The target was the molybdopterin synthase subunit MoaD from Methanomicrobiales.

Target sequence: MKIRYQTYARFVEFFGKEGDIEVIPGTTVQGFLELLTGEDEKKQSLLFDENGTVRRYVIILKNKDRILNEETDSTDLQDGDELIIYPPVSGG

Starting binder sequence: SNVDVDKVKNAFEALHALMQLLDELMPDPDRITEEDFRTVERLARMALREPKYRRVVREAVDTMEEGAGGSPKALALVRMLRRLLQ

Here is the predicted structure of the unmutated complex.
């Protein structure tokens, strides 16, 4: 199944503004994000904390609805789902 | 930033524009202009017309406050957005 994604702000240079990834049925939002980073430790550190959980204040929308960072490993994806990934808002 | 608020058609587009504008402004908050404040306020009001985006805006504001570093303009922006979230 094909999952579409968009990123914004400083994530664009690392993950691209938009794209898609073919995934197997049963893939979770967490599984998708792991595919998106691959083995690139820099990309991994942008999305995940030391526990492998999506970093605090990274904001993920699935089909324009907020998916909580603690729910990514239990949120299944469907064919044609769209993910939007915002970085934490930087502060001074 | 060159956000064209007149081209924003719905709450999702407003949320998206808001998130991008905040990312542009917060790294150097001393450069925030009065026009930037007005644009942030307008985008936030439009995004908050959709109740499901209230949490997203609140999360962004929480991040901004943690990163404000005592900047008066960053804190003023945080206060304005928290007022809209009430």
């Amino acid at each position: 199944m094909k999952i579409r994604y968009q990123t914004y702000a400083r994530f664009v240079e690392f993950f691209g503004k938009e794209g898609d990834i073919e995934v197997i049925p049963g893939t979770t939002v967490q599984g998708f994000l792991e595919l998106l980073t691959g083995e690139d430790e820099k990309k991994q550190s942008l999305l995940f904390d030391e526990n492998g959980t999506v970093r605090r204040y990274v904001i993920i929308l699935k089909n324009k609805d907020r998916i909580l960072n603690e729910e990514t490993d239990s949120t299944d994806l469907q064919d044609g789902d769209e993910l939007i990934i915002y970085p934490p808002v930087s502060g001074g | 930033s060159n956000v064209d608020v007149d081209k924003v058609k719905n709450a999702f587009e407003a949320l998206h524009a808001l998130m991008q504008l905040l990312d542009e402004l917060m790294p150097d908050p001393d450069r925030i202009t009065e026009e930037d404040f007005r644009t942030v306020e307008r985008l936030a009001r439009m995004a908050l017309r959709e109740p499901k985006y209230r949490r997203v805006v609140r999360e962004a504001v929480d991040t901004m406050e943690e990163g404000a570093g005592g900047s008066p303009k960053a804190l003023a922006l945080v206060r304005m957005l928290r007022r809209l979230l009430q």

All structures and outcomes described here were computed predictions, and none was tested by experiment.

## Trial 1: Met19 and Met26

Changing the binder's methionine 19 to tryptophan and methionine 26 to tyrosine gave a predicted interface likely worse than that of the parent sequence, here the starting binder. In helix 1, Met19 had rested against target Tyr86; Trp19 also reached Ile59, Pro87 and Val89, hydrogen bonding to the Pro87 backbone. Tyr26 still met target Val89 but lost Met26's contact with Gly91 and its backbone hydrogen bond to Gly92. These losses, with others at binder Tyr53 and Asp62, may have outweighed the gains.

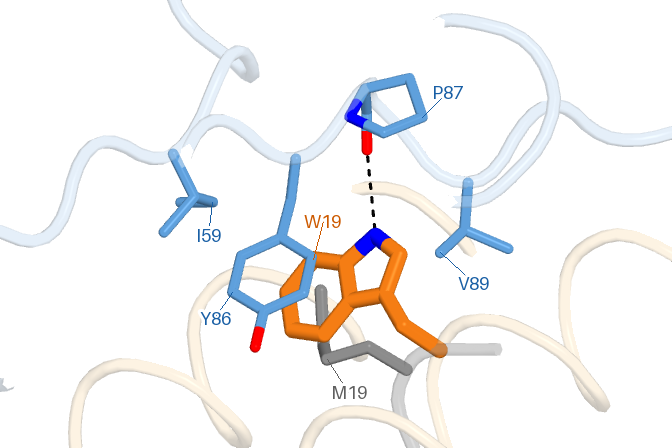
Methionine 19 to tryptophan, with the old side chain in gray, the new in orange, and target Ile59, Tyr86, Pro87 and Val89 in blue. The close-ups each come from a single predicted structure, whose polar contacts are dashed; the text goes by what most predictions agree on, which may be fewer bonds.

## Trial 2: His16 and Asp62

With histidine 16 changed to tyrosine and aspartate 62 to proline, predicted binding deteriorated sharply. His16 had lain against target Tyr8, and Asp62 against target Tyr57, but the variant could not be placed reliably. Proline lacks the amide hydrogen a helix needs and may have distorted helix 3, although the bulkier tyrosine could also have contributed.

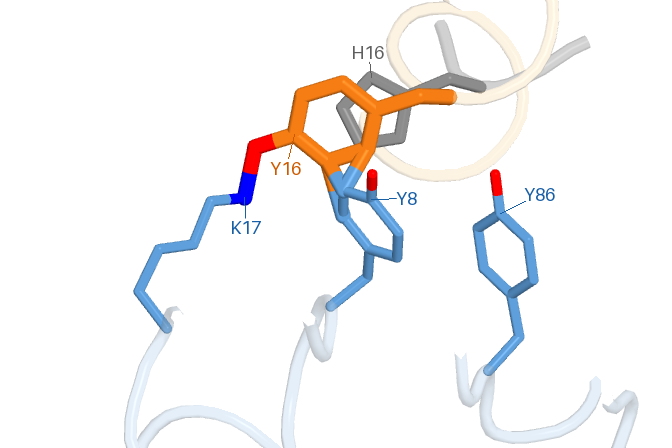
Histidine 16 to tyrosine, with target Tyr8, Lys17 and Tyr86.

## Trial 3: Met26 and Thr63

In models of the complex, the variant changing methionine 26 to serine and threonine 63 to isoleucine bound far less favorably than the parent sequence. Its position on the target was uncertain. Serine offered little to replace methionine's nonpolar surface, while isoleucine may have crowded the site in helix 3 where Thr63 had met target Tyr57, Pro88 and Val89.

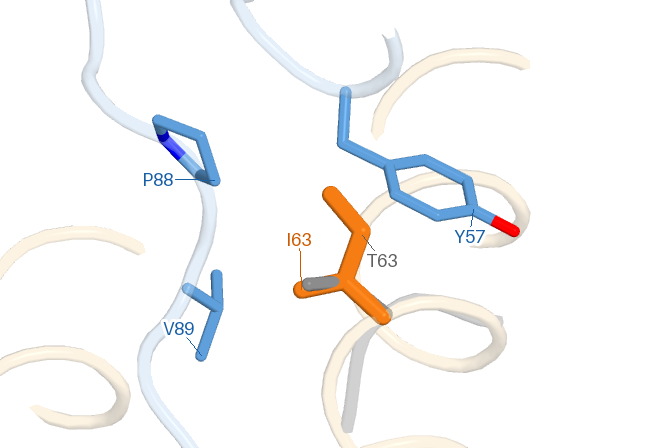
Threonine 63 to isoleucine, overlaid on the parent's pose beside target Tyr57, Pro88 and Val89.

## Trial 4: Met26 and Arg55

Changing methionine 26 to leucine and arginine 55 to glutamate seemed to weaken predicted binding. Leu26 only grazed target Val89 and Ser90, and Glu55 found no lasting partner where Arg55 had leaned on target Leu68. Both replacements were shorter and may have lacked the necessary reach.

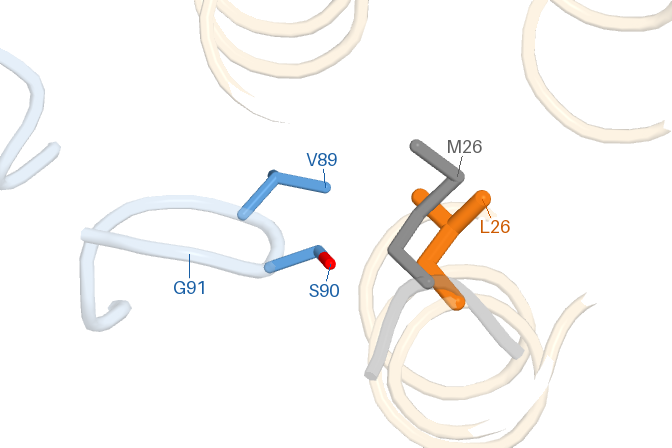
Methionine 26 to leucine, near target Val89, Ser90 and Gly91.

## Trial 5: Leu15 and Met26

Changing leucine 15 to valine and methionine 26 to glutamate made the predicted interface much worse than that of the parent sequence. Leu15 had only brushed target Leu61, and no dependable arrangement emerged for the variant. Valine's poor helix propensity and a charge beside the target's nonpolar Val89 were both plausible causes.

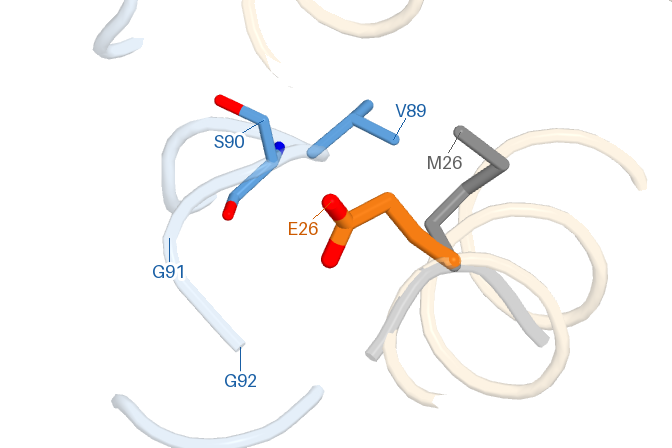
Methionine 26 to glutamate, with target Val89, Ser90, Gly91 and Gly92.

## Trial 6: Phe12 and Gly67

For the variant changing phenylalanine 12 to leucine and glycine 67 to serine, predicted binding improved, and it became the parent sequence. Leu12 preserved the contacts with target Lys64 and Ile84. In helix 3, Ser67 exchanged glycine's backbone bond to target Gly92 for contact with Ser90 and a hydrogen bond to the Gly91 backbone. Binder Leu15 also gained target Tyr86, and binder His16 gained contact with Ile84 and a hydrogen bond to Tyr8. This closer fit apparently offset losses that included the salt bridge from binder Glu66 to target Arg56, though neither change could be credited alone.

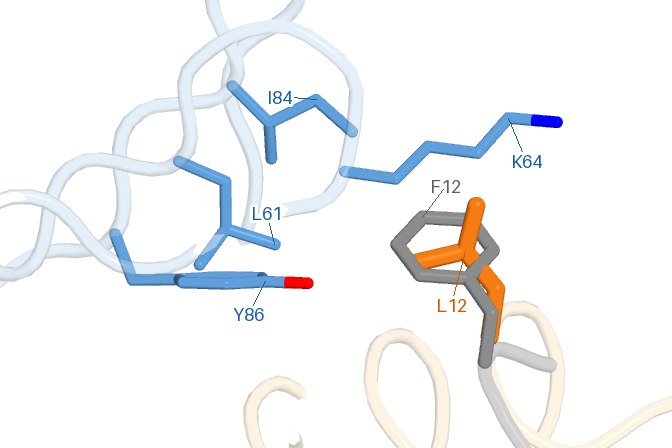
Phenylalanine 12 to leucine, among target Leu61, Lys64, Ile84 and Tyr86.

## Trial 7: His16 and Gln20

With histidine 16 changed to leucine and glutamine 20 to methionine, the modelled binder bound less favorably than the parent sequence. Leu16 still touched target Tyr8 and Ile84 but could not reproduce histidine's hydrogen bonds to Tyr8 and Tyr86. Met20 gave up glutamine's bond to the target's Ala9 backbone and engaged those tyrosines instead. The new contacts seemed a poor exchange for the polar ones in this part of helix 1.

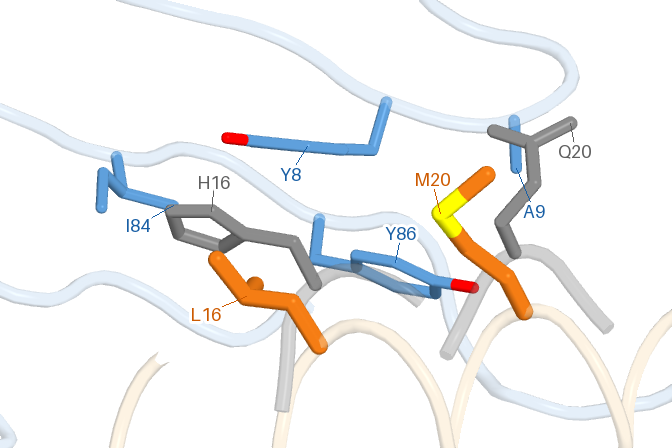
Histidine 16 to leucine and glutamine 20 to methionine, with target Tyr8, Ala9, Ile84 and Tyr86.

## Trial 8: Met26 and Ser67

The variant changing methionine 26 to phenylalanine and serine 67 to glutamate appeared, by prediction, to bind far less strongly than the parent sequence. Phe26 contacted target Val89 and Ser90 rather than Val89 and Gly91, and Glu67 lost the hydrogen bond to Gly91. Binder Thr63 also left target Pro88, although binder Glu66 regained its salt bridge. The target's C-terminal tail may have accommodated the added bulk or charge poorly.

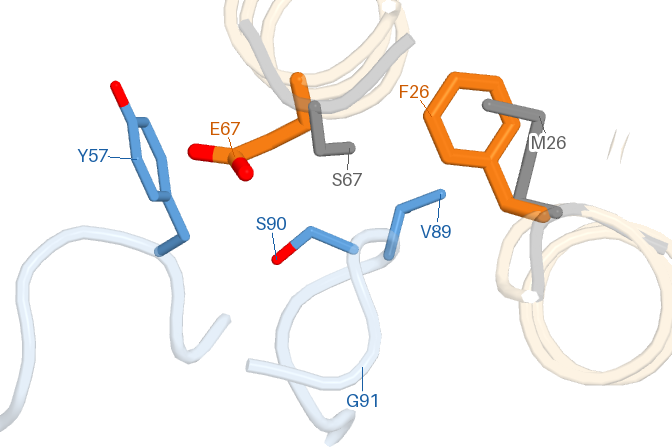
Methionine 26 to phenylalanine and serine 67 to glutamate, with target Tyr57, Val89, Ser90 and Gly91.

## Trial 9: Gln20 and Val56

Changing glutamine 20 to methionine and valine 56 to glutamate gave a far poorer computed interface than that of the parent sequence. Val56, in helix 3, had nestled against target Ile59 and Arg66; the variant had no trustworthy placement. Burying a carboxylate against isoleucine would be costly even with arginine nearby, but the removal of Gln20 could also have mattered.

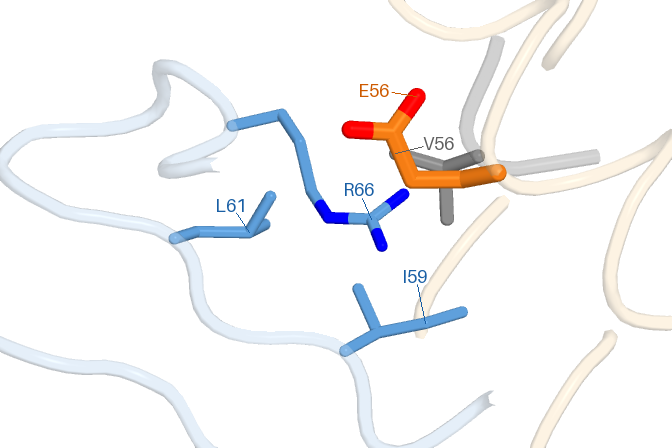
Valine 56 to glutamate, beside target Ile59, Leu61 and Arg66.

## Trial 10: Leu12 and Arg55

When leucine 12 was changed to tyrosine and arginine 55 to lysine, predicted binding deteriorated greatly. Tyr12 retained target Lys64 and Ile84 and added a hydrogen bond to Glu82, whereas Lys55 scarcely reached target Leu68. Binder Asp23 and Tyr53 lost their bonds to the backbones of target Arg10 and Lys64, respectively. The new bond may have come at the expense of the wider fit.

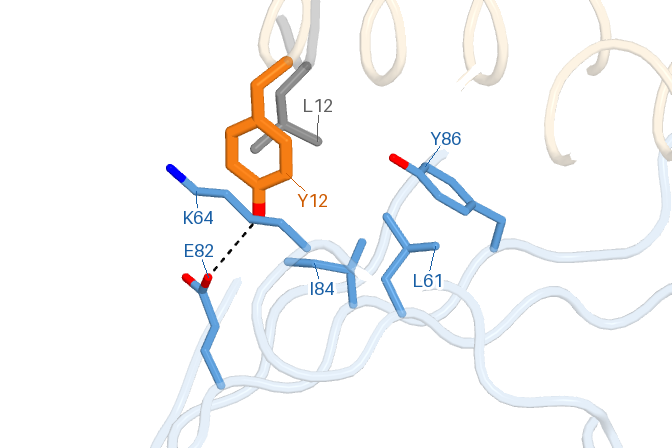
Leucine 12 to tyrosine, with target Leu61, Lys64, Glu82, Ile84 and Tyr86.

## Trial 11: Asp23

In the modelled complex, the aspartate 23 to asparagine variant bound more favorably than the parent sequence, and the change was carried forward. In helix 1, Asp23 had formed a salt bridge with target Arg10 and a hydrogen bond to its backbone. Asn23 hydrogen bonded to Arg10, stayed against target Ala9 and added contact with Val89. A neutral amide is easier to bury than a carboxylate, which may have repaid the loss of the salt bridge.

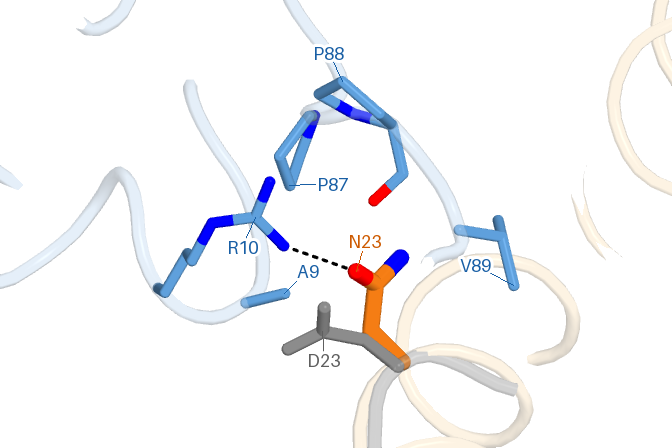
Aspartate 23 to asparagine, with target Ala9, Arg10, Pro87, Pro88 and Val89.

## Trial 12: Ala47 and Met80

Changing alanine 47 to valine and methionine 80 to glutamine seemed to strengthen predicted binding, and both entered the parent sequence. The positions lay in helices 2 and 4 and had no persistent target contact before or after. A backbone hydrogen bond appeared between binder Met64 and target Val89, suggesting an indirect adjustment, but the contacts otherwise left the gain unexplained.

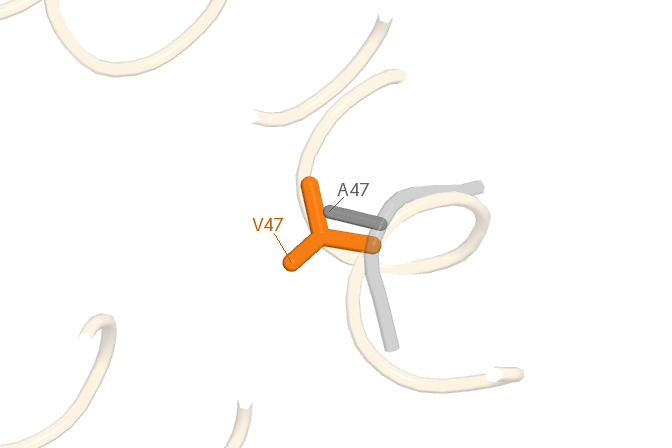
Alanine 47 to valine, with no target residue near enough to draw.

## Trial 13: Thr63 and Ser67

With threonine 63 changed to serine and serine 67 to threonine, the predicted interface was likely better than that of the parent sequence, and both changes were kept. Ser63 retained target Tyr57 but traded packing against Pro88, Val89 and Ser90 for a hydrogen bond to the Val89 backbone, while binder Met64 lost its own bond there. Thr67 preserved serine's contacts, and binder Met26 gained contact with target Gly91. Removing a methyl group at position 63 may have let the tail settle differently.

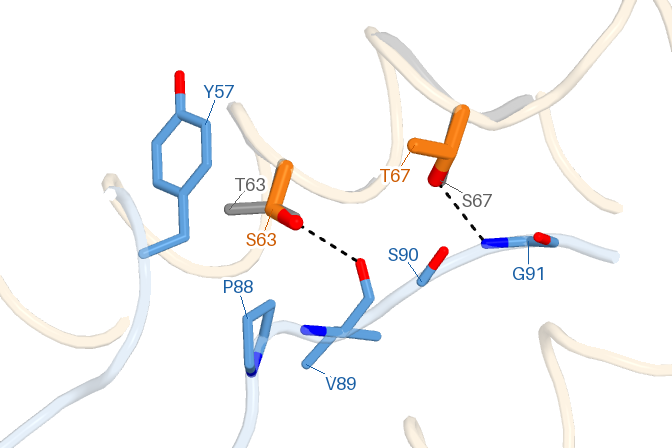
Threonine 63 to serine and serine 67 to threonine, with target Tyr57 and Pro88 through Gly91.

## Trial 14: Gln20 and Thr67

For the variant changing glutamine 20 to aspartate and threonine 67 to serine, predicted binding remained about the same, so the parent sequence was retained. Asp20 kept the hydrogen bond to the target's Ala9 backbone while resting against Tyr8 instead of Ala9. Ser67 engaged target Ser90 and Gly91 as threonine had. The preserved hydrogen bonds probably explained the tolerance.

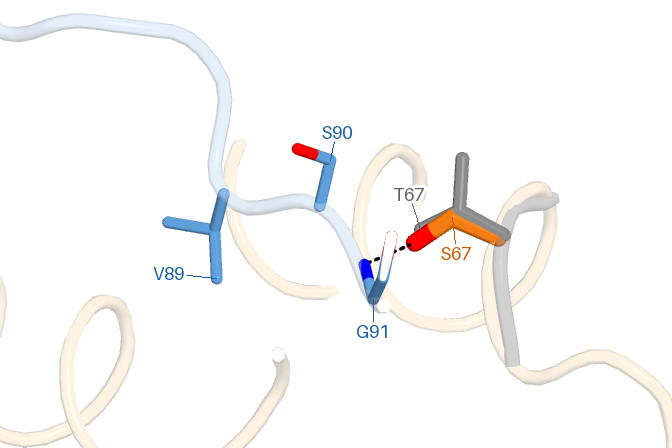
Threonine 67 to serine, near target Val89, Ser90 and Gly91.

## Trial 15: Leu12 and Asp62

In the computed complex, changing leucine 12 to asparagine and aspartate 62 to asparagine made binding less favorable than for the parent sequence. The new residues still touched target Lys64 and Tyr57, respectively, but binder His16 lost its hydrogen bond to target Tyr8. A polar residue at position 12 may have seated helix 1 less well.

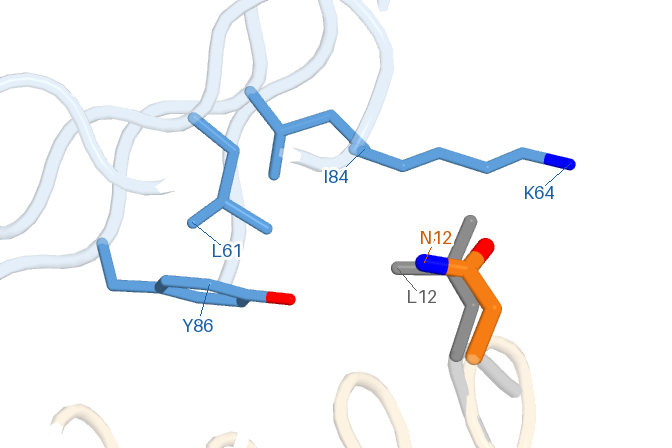
Leucine 12 to asparagine, among target Leu61, Lys64, Ile84 and Tyr86.

## Trial 16: Leu12 and Glu66

The variant changing leucine 12 to proline and glutamate 66 to arginine seemed, in the model, to bind less strongly than the parent sequence. Pro12 made only glancing contact with target Lys64. Arg66 stayed against target Tyr57 but lost glutamate's hydrogen bond to it and the salt bridge with target Arg56. Binder His16, Met19 and Asn23 also lost interactions. Charge repulsion and a disturbed helix 1 could both have contributed.

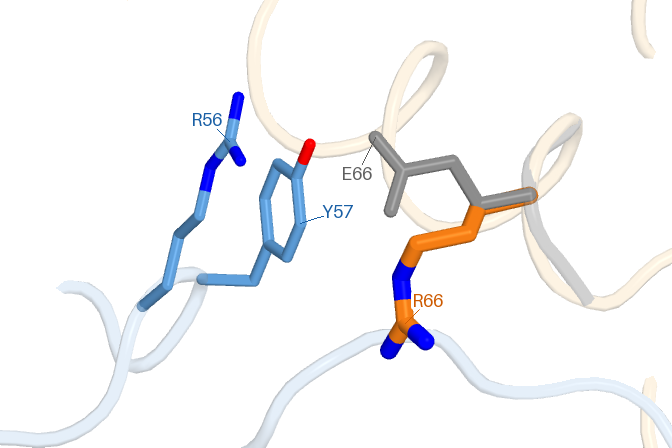
Glutamate 66 to arginine, beside target Arg56 and Tyr57.

## The resulting design

The best design came from trial 13 and was predicted to bind far better than the starting binder. It carried the new residues Leu12, Asn23, Val47, Ser63, Thr67 and Gln80.

Final sequence: SNVDVDKVKNALEALHALMQLLNELMPDPDRITEEDFRTVERLARMVLREPKYRRVVREAVDSMEETAGGSPKALALVRQLRRLLQ

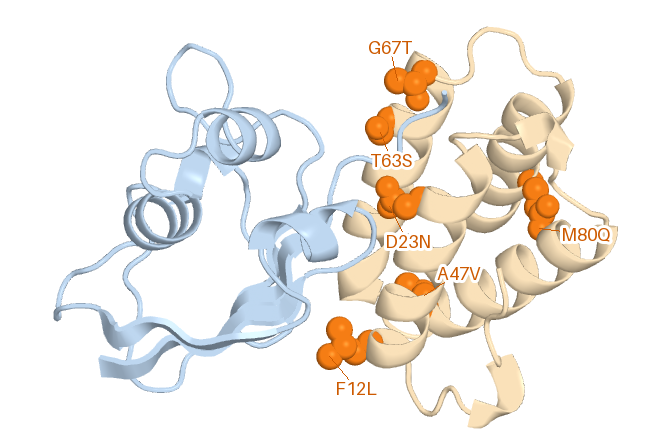
The final complex, with the target in pale blue, the binder in pale orange, and side chains differing from the start as orange spheres.

The predictions favored an interface carried by binder helices 1 and 3, although only the preference at position 23 was tested in isolation. In helix 1, they favored leucine at 12 against target Lys64, nonpolar residues at 15 and 19 against Tyr86, and histidine at 16 to hydrogen bond with Tyr8 and Tyr86. Position 20 suited a polar side chain that reached the target's Ala9 backbone, position 23 a neutral amide beside Arg10, and position 26 a flexible methionine against Val89 and Gly91.

In helix 3, the favored designs kept valine at 56 against target Ile59 and arginine at 55 against Leu68. Binder Lys52, Glu59 and Glu66 complemented the charges of target Asp65, Arg66 and Arg56, respectively. Small hydroxyl side chains at 63 and 67 suited the backbone of the target's tail.

The predictions disfavored every variant that replaced Met26, His16 or Arg55. They also argued, again from paired changes, against proline in the contacting helices, tyrosine or asparagine at 12, glutamate at 56 or 67, added bulk at 63, and a positive charge at 66.